The target, a bacterial AraC-like DNA-binding protein: MLVNLTVPSPGRRWTVQTMAEQAAMSRTTFAFRFKETVGLSPMEYLTRWRMMLAADRLTHSRDSVSEVSLALGYESEKSFSTAFKRVMNCSPRQYSRQRKAGTNNVDVGV

The starting binder, a nanobody (VHH): QVQLVESGGGLVQAGGSLRLSCAASGRDFSFYIMGWYRQAPGKQRELVAAISSSGDTKYGDFVKGRFTISRGNAKNTVYLQMNSLSVEDTAVYYCAAHPPDAGPFEEFGEEEIEYWGQGTQVTVSS

Computed backbone of the complex, before any changes:
């Protein structure tokens, strides 16, 4: 059974624990069943989901990488950036810059 | 092959100190969350200490400032300095590694541990 990863109850974020609670299972049982069904562990799935949310915020807001990392619950920008690089194949700063690369200045020819 | 190898366990008198070491090899652990767990006979395994790749730490409530986790410069070695030991600290101590892409430091659970060491016995005599 797929778990809906949209915004949970106010004041909470999705964690493996809250996903298991919503499925009415122990964390251990949930992790086993989830991996069997989805092919990824719940934590791997949640990490990918969080990186998609991060990418969206870096594109559509003025939030810093630090602000985005904190909003997603990472203890440091460095820890967040490590996860982002592994999932997205570039740093959060590169990702944000690439999304803003539509602005060009005309240079005198070289 | 990945290996986590604990050392430094043994017999110590109550009030004494031990320093546990864990050498991690077989891949780059510099971005992993590393930690120590313990299990006493008849009890559930419990978190002793964890340290993130950025150096943030957390401890089990029973530690009460007596133990300190740290990492070596290359981040593939982790240490547990244990002071003011009591008989209640007698247990097998396990080194553990939690993958770096696993999410926030405060959210990890024992089931997200990717690698476990074999354990080292700590025995505290009265």
């Amino acid at each position: 059974m797929l778990v809906n990863l949209t915004v949970p109850s106010p004041g909470r974020r999705w964690t493996v624990q809250t996903m298991a609670e919503q499925a009415a299972m122990s964390r251990t049982t949930f992790a086993f069943r989830f991996k069997e069904t989805v092919g990824l562990s719940p934590m791997e799935y949640l990490t990918r989901w969080r990186m998609m949310l991060a990418a969206d915020r870096l594109t559509h807001s003025r939030d810093s990488v630090s602000e985005v990392s904190l909003a997603l619950g990472y203890e440091s920008e460095k820890s967040f950036s490590t996860a982002f690089k592994r999932v997205m194949n570039c740093s959060p700063r590169q990702y944000s810059r690439q999304r803003k690369a539509g602005t060009n200045n005309v240079d005198v020819g070289v | 092959q990945v290996q986590l190898v604990e050392s430094g366990g043994g017999l110590v008198q109550a009030g004494g100190s031990l320093r546990l070491s864990c050498a991690a090899s077989g891949r780059d652990f510099s971005f992993y969350i590393m930690g120590w767990y313990r299990q006493a006979p008849g009890k559930q395994r419990e978190l002793v200490a964890a340290i993130s790749s950025s150096g943030d730490t957390k401890y089990g409530d029973f530690v009460k400032g007596r133990f300190t986790i740290s990492r070596g410069n290359a981040k593939n070695t982790v240490y547990l300095q244990m002071n003011s030991l009591s008989v209640e600290d007698t247990a097998v101590y396990y080194c553990a590694a939690h993958p770096p892409d696993a999410g926030p430091f405060e959210e990890f659970g024992e089931e997200e541990i990717e690698y476990w060491g074999q354990g080292t016995q700590v025995t505290v005599s009265s």

Residues are numbered sequentially along each chain, not by an antibody scheme. All structures and binding outcomes described here were computed predictions, not measurements.

The site was rich in positive charge, with target Arg27, Arg50 and Arg86 on helices and Arg13 on a loop. The starting binder met it through CDR3, its third hypervariable loop. Salt bridges joined binder Asp101 to target Arg86, binder Glu107 to target Arg13 and Arg50, and binder Glu111 and Glu112 to target Arg27. Binder Pro104 lay against a target loop at Gly73 and Tyr74. Each variant was made from, and compared with, the current lead, meaning the best design up to that point.

## Pro104Leu

All told, the Pro104Leu variant in CDR3 was predicted to bind more weakly than the starting design. The proline had rested against target Arg50, Gly73 and Tyr74, and with leucine the binder could not be placed reliably. Proline's compact ring may both fit this surface and hold the loop in shape.

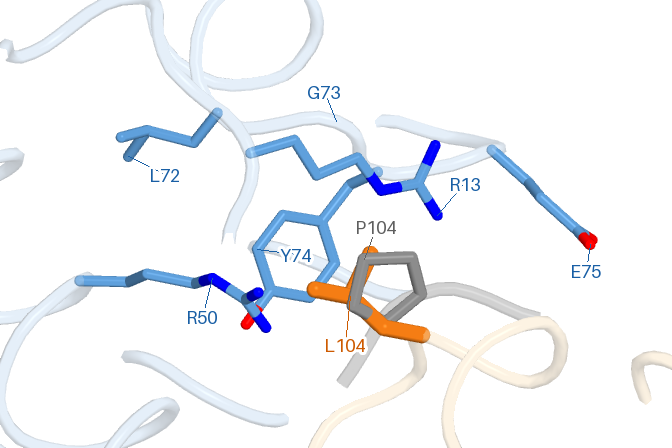
Pro104Leu near target Arg50, Gly73 and Tyr74, with the old side chain gray, the new one orange and target residues blue. Dashes in these pictures mark polar contacts in a single prediction; the discussion ignores those that don't recur across predictions.

## Glu112Lys

The predicted outcome for Glu112Lys in CDR3, again compared with the starting design, was a loss. The glutamate had formed a salt bridge with target Arg27 and leaned on Met43. No dependable pose emerged for lysine, whose positive charge would probably be repelled by that arginine.

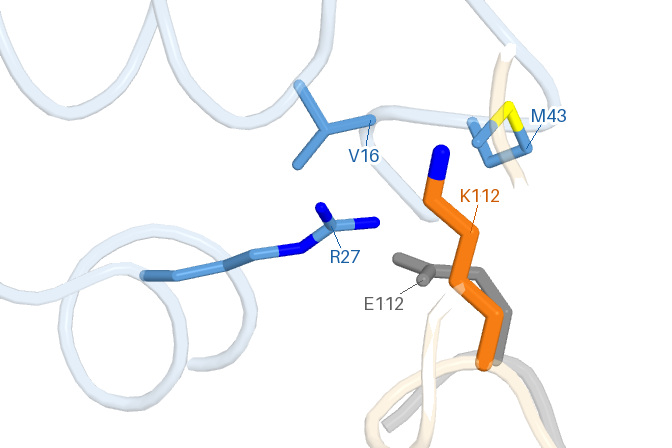
Glu112Lys laid onto the earlier design's pose, beside target Val16, Arg27 and Met43.

## Phe31Asp

For Phe31Asp in CDR1, computed affinity improved, and the variant became the current lead. Phenylalanine had made no consistent contact, whereas aspartate lay against target Lys78 and formed a salt bridge with it. The new charge pair apparently outweighed a lost contact between binder Pro104 and target Arg50.

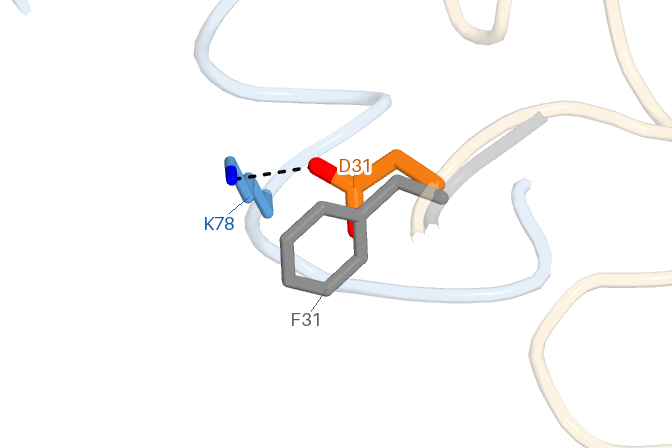
Phe31Asp beside target Lys78, with the old binder laid onto the new pose.

## Asp101Pro

After Asp101Pro in CDR3, the binder showed a large loss in predicted affinity. The aspartate had touched target Thr82 and Ala83 and paired with Arg86, while the variant's placement was uncertain. Proline restricts the backbone and lacks an amide hydrogen, so it may have distorted the loop.

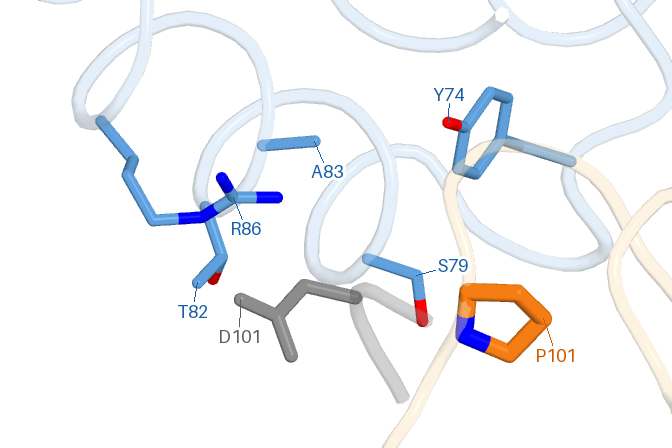
Asp101Pro laid onto the earlier design's pose, near target Thr82, Ala83 and Arg86.

## Glu111Ala

Variant Glu111Ala, in CDR3, gave a large predicted affinity loss. The glutamate had lain along target Arg27 and Ala31, making a salt bridge with the arginine. Alanine has neither the reach nor the charge to do this, which may be why no convincing complex was obtained.

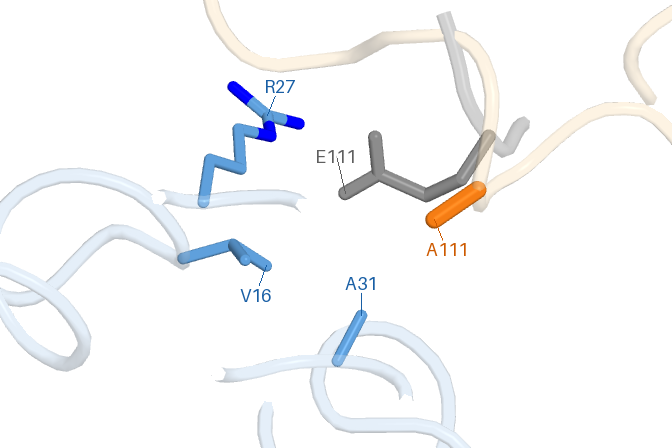
Glu111Ala with target Val16, Arg27 and Ala31.

## Ser52Lys

Overall, the Ser52Lys variant in CDR2 was predicted to bind about as well as the current lead, and it was not kept. Serine had grazed target Glu75, and lysine made fuller contact but no salt bridge. Bringing opposite charges together does not guarantee a benefit.

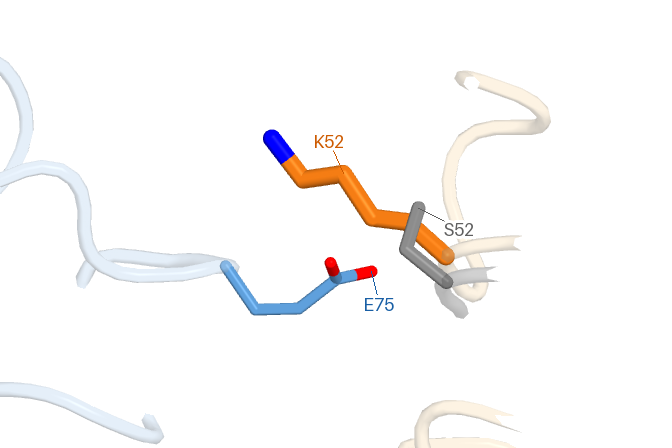
Ser52Lys beside target Glu75.

## Glu107Gln

Against the current lead, the modelled outcome for Glu107Gln in CDR3 was a loss. Glutamine kept the contact with target Thr15 and a backbone hydrogen bond to Arg27, but the salt bridges to Arg13 and Arg50 gave way to a hydrogen bond with Arg50. Binder Pro104 also regained its contact with that arginine. Since glutamine closely matches glutamate in shape, the missing charge was the likely cause.

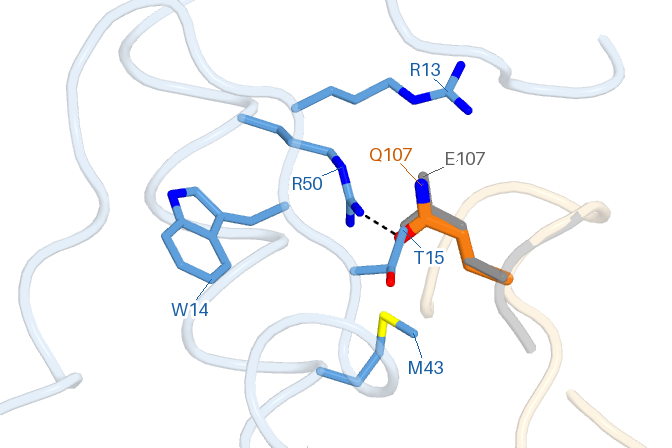
Glu107Gln among target Arg13, Thr15 and Arg50.

## Gly103Leu

For Gly103Leu in CDR3, predicted affinity declined steeply. Glycine had only brushed target Met43 and Tyr74, yet the leucine variant had no trustworthy pose. A residue with little contact can still matter, perhaps here by allowing a backbone turn that other residues resist.

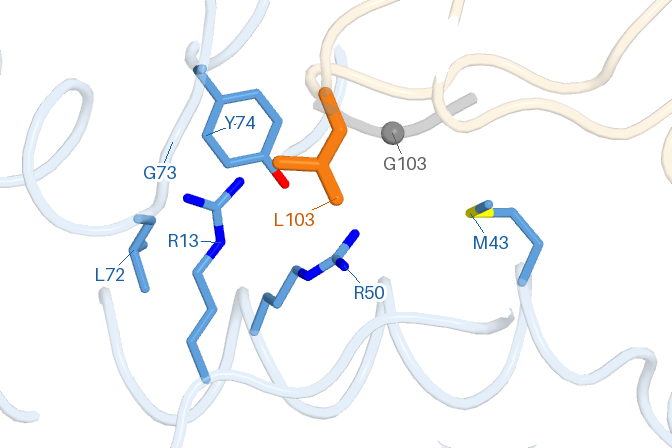
Gly103Leu near target Met43, Arg50 and Tyr74.

## Phe108Tyr

After Phe108Tyr in CDR3, expected affinity fell below that of the current lead. Both rings made only glancing contact with target Arg27, and binder Pro104 again picked up target Arg50. These contacts did not explain the cost of the added hydroxyl.

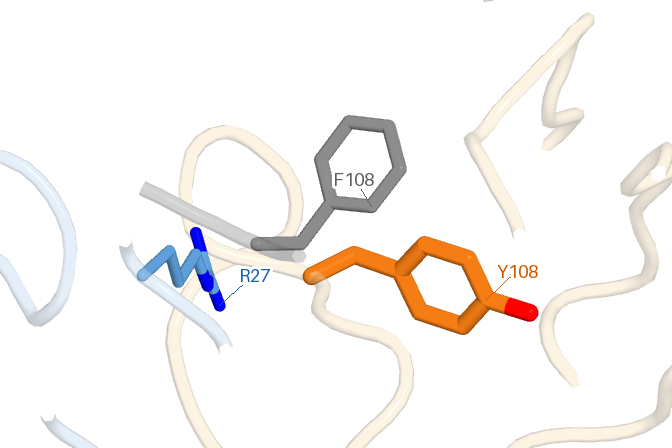
Phe108Tyr beside target Arg27.

## Gly103Tyr

Variant Gly103Tyr led to a predicted affinity loss. Tyrosine reached target Thr47 in place of glycine's faint contacts with Met43 and Tyr74. Meanwhile binder Asp101 lost touch with target Thr82, and binder Asp56 came close to the like-charged target Glu75. The new contact seemed to come at the expense of the fit elsewhere.

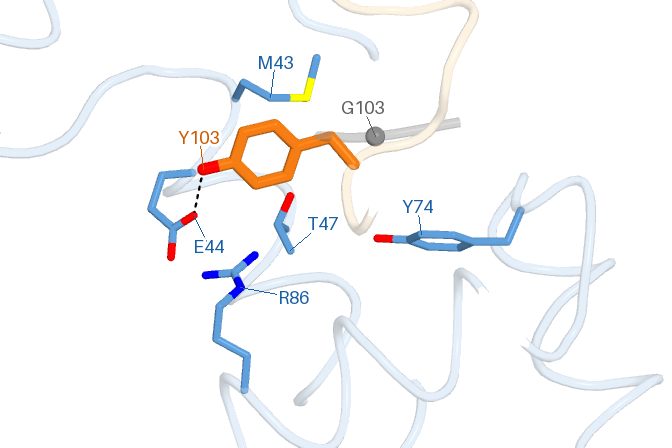
Gly103Tyr with target Met43, Thr47 and Tyr74.

## Asp101Gly

On balance, the Asp101Gly variant was predicted to bind more strongly, so it was carried forward alongside Phe31Asp. The salt bridge to target Arg86 and the contacts with Thr82 and Ala83 were replaced by a backbone hydrogen bond to Arg86. Glycine's flexibility may have let the main chain settle against the helix, more than repaying the lost charge pair.

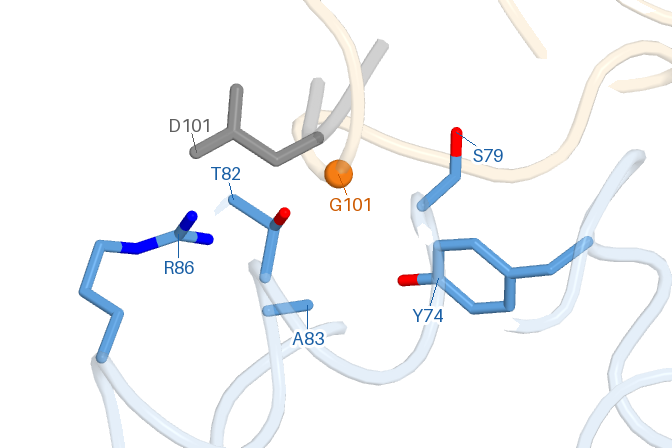
Asp101Gly near target Thr82, Ala83 and Arg86.

## Gly101Tyr

Compared with this new lead, the computed outcome for Gly101Tyr was a loss. The backbone hydrogen bond to target Arg86 dwindled to a marginal contact. Binder Glu112 also traded its salt bridge with target Arg27 for a hydrogen bond to target Ser41, suggesting that the bulky ring disturbed distant parts of CDR3.

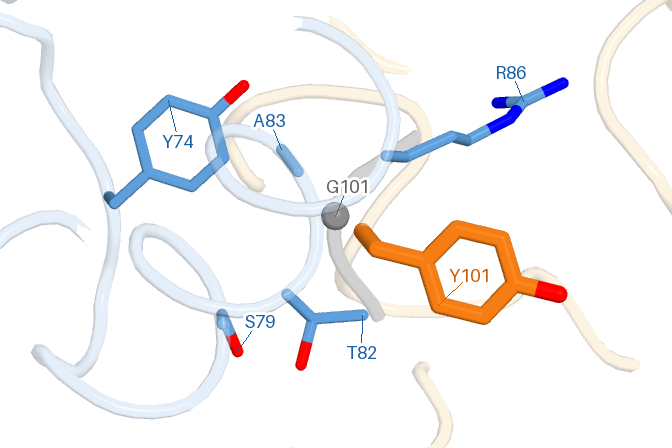
Gly101Tyr with target Tyr74, Ser79 and Arg86.

## Gly109Thr

For Gly109Thr in CDR3, modelled affinity dropped far below the current lead's. Threonine pressed against target Arg27, which glycine had only skimmed, and binder Pro104 regained target Arg50. However, the salt bridges from binder Glu107 to target Arg13 and from binder Glu112 to target Arg27 disappeared. Glycine probably helped the loop position these acids.

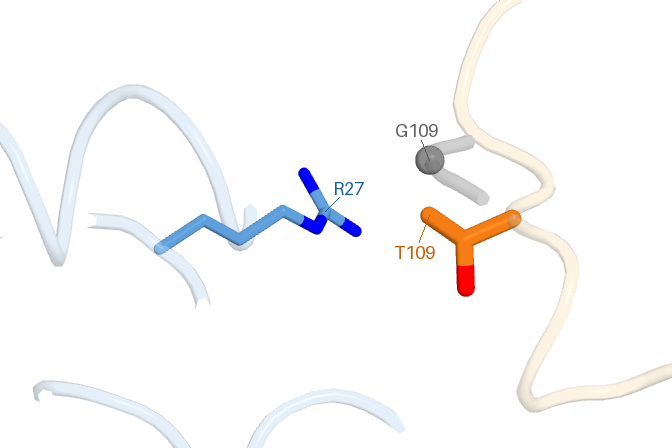
Gly109Thr beside target Arg27.

## Phe108Trp

After Phe108Trp, the binder showed a loss in predicted affinity. Tryptophan, like phenylalanine, scarcely reached target Arg27 and Met43, so the contacts offered no explanation. Together with the tyrosine result, this suggested that extra bulk was unwelcome here.

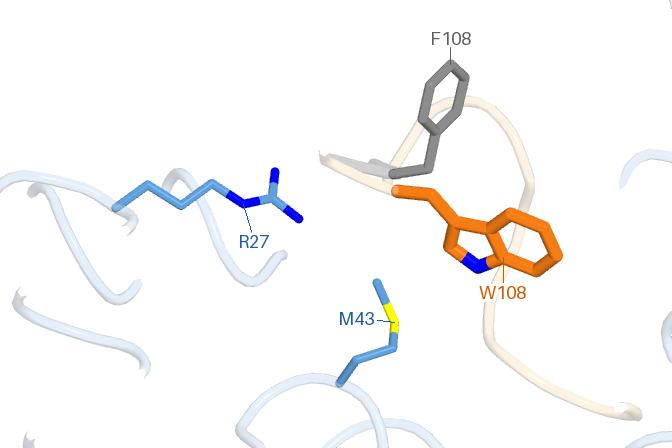
Phe108Trp with target Arg27 and Met43.

## Gly103Asn

Variant Gly103Asn brought a large predicted affinity loss. Glycine had sat lightly against target Met43, Tyr74 and Glu75, and asparagine left the pose unresolved. Aliphatic, aromatic and polar replacements had now all fared worse, with the largest doing the least harm. That pointed more to a backbone requirement than to size alone.

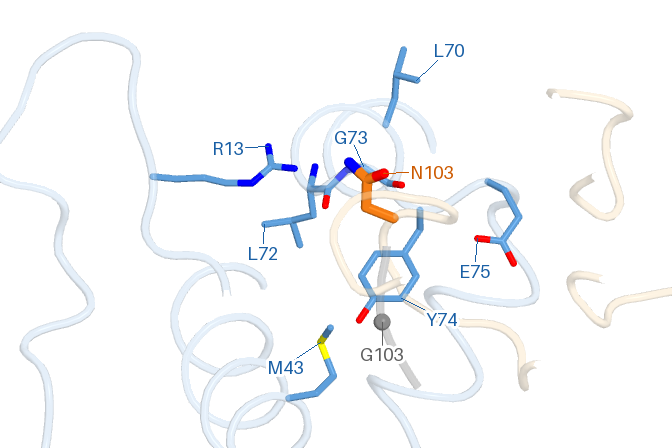
Gly103Asn laid onto the earlier design's pose, near target Met43, Tyr74 and Glu75.

## Gly101Thr

All told, the Gly101Thr variant was predicted to bind far more weakly. The pose shifted, and threonine merely grazed target Met43 and Tyr74, without glycine's hydrogen bond to Arg86. Binder Pro104 left target Gly73 and Tyr74, while binder Asp31 exchanged its salt bridge with target Lys78 for a hydrogen bond to target Thr82. That lysine gained a salt bridge from binder Asp28 and a hydrogen bond from binder Ser30, which evidently did not compensate.

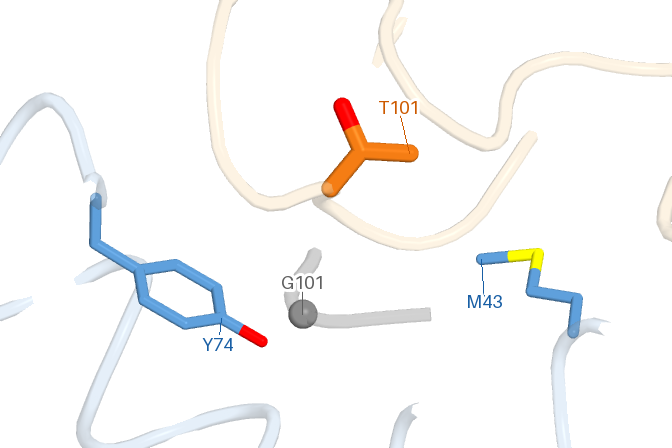
Gly101Thr near target Met43 and Tyr74, with the old binder laid onto the new pose.

## Gly101Val

The predicted outcome for Gly101Val, relative to the current lead, was a large loss. Valine lost the hydrogen bond to target Arg86 and only brushed Tyr74. The pose shifted, with the same gains and losses elsewhere as for threonine. Both residues branch right next to the backbone, so their shape was a likelier cause than their polarity.

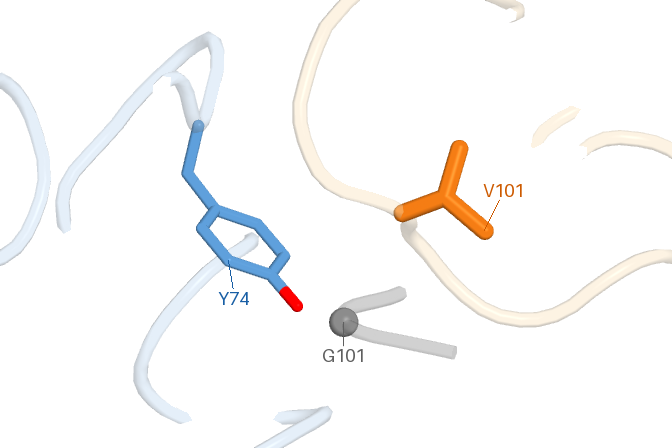
Gly101Val near target Tyr74, with the old binder laid onto the new pose.

## Asp56Arg

For Asp56Arg in CDR2, predicted affinity improved over the current lead, and the mutation was kept. Aspartate had no stable partner, and arginine made only a slight contact with target Gly73, hardly enough to explain the gain. Reversing the charge may have eased repulsion from nearby target Glu75, although no salt bridge appeared.

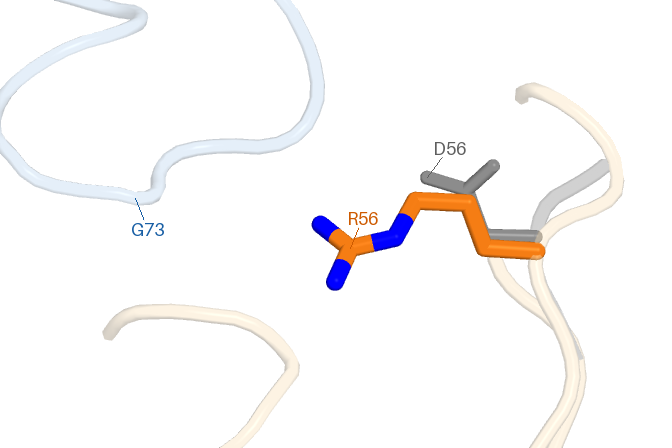
Asp56Arg beside target Gly73.

## Phe108Leu

After Phe108Leu, the binder showed a gain in predicted affinity, and this variant took the lead. Leucine kept phenylalanine's light contacts with target Arg27 and Met43, leaving the cause unclear. Since both larger rings had fared worse, a smaller hydrophobic side chain may have sat more comfortably within the loop.

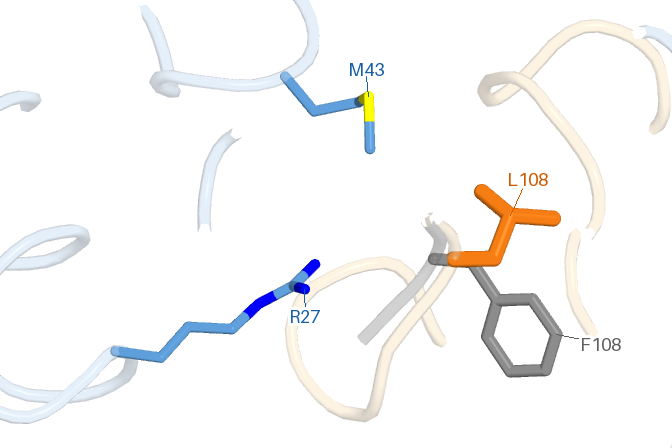
Phe108Leu with target Arg27 and Met43.

## The final design and the target's preferences

The best design overall combined Phe31Asp, Asp56Arg, Asp101Gly and Phe108Leu: QVQLVESGGGLVQAGGSLRLSCAASGRDFSDYIMGWYRQAPGKQRELVAAISSSGRTKYGDFVKGRFTISRGNAKNTVYLQMNSLSVEDTAVYYCAAHPPGAGPFEELGEEEIEYWGQGTQVTVSS

It was predicted to bind far better than the starting design, and its interface was modelled with confidence.

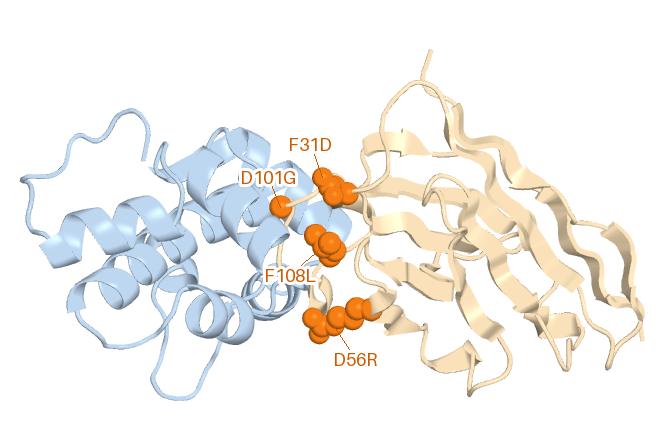
The whole final complex, with the target pale blue, the binder pale orange and the side chains that differ from the start as orange spheres.

The predictions favored acidic side chains facing the target's basic ones: binder Glu107 at target Arg13 and Arg50, binder Glu111 and Glu112 at target Arg27, and binder Asp31 at target Lys78. They also favored binder Pro104, which in the final model lay against target Leu72, Gly73 and Tyr74. Beside it, binder Phe105 made a main-chain hydrogen bond with target Gly73 and joined binder Ile33 and Ser52 against target Glu75, though Phe105 and Ile33 were never varied.

Loop shape appeared to matter alongside charge. Glycine was preferred at binder position 101, where the final backbone hydrogen-bonded to target Ser79 and Arg86, and at binder positions 103 and 109. At the margins, the binder did best with leucine at 108 and arginine at 56. The predictions argued against neutralizing or reversing the interface glutamates, enlarging residue 108, and replacing Pro104 or these glycines, with branching next to the backbone especially costly at position 101.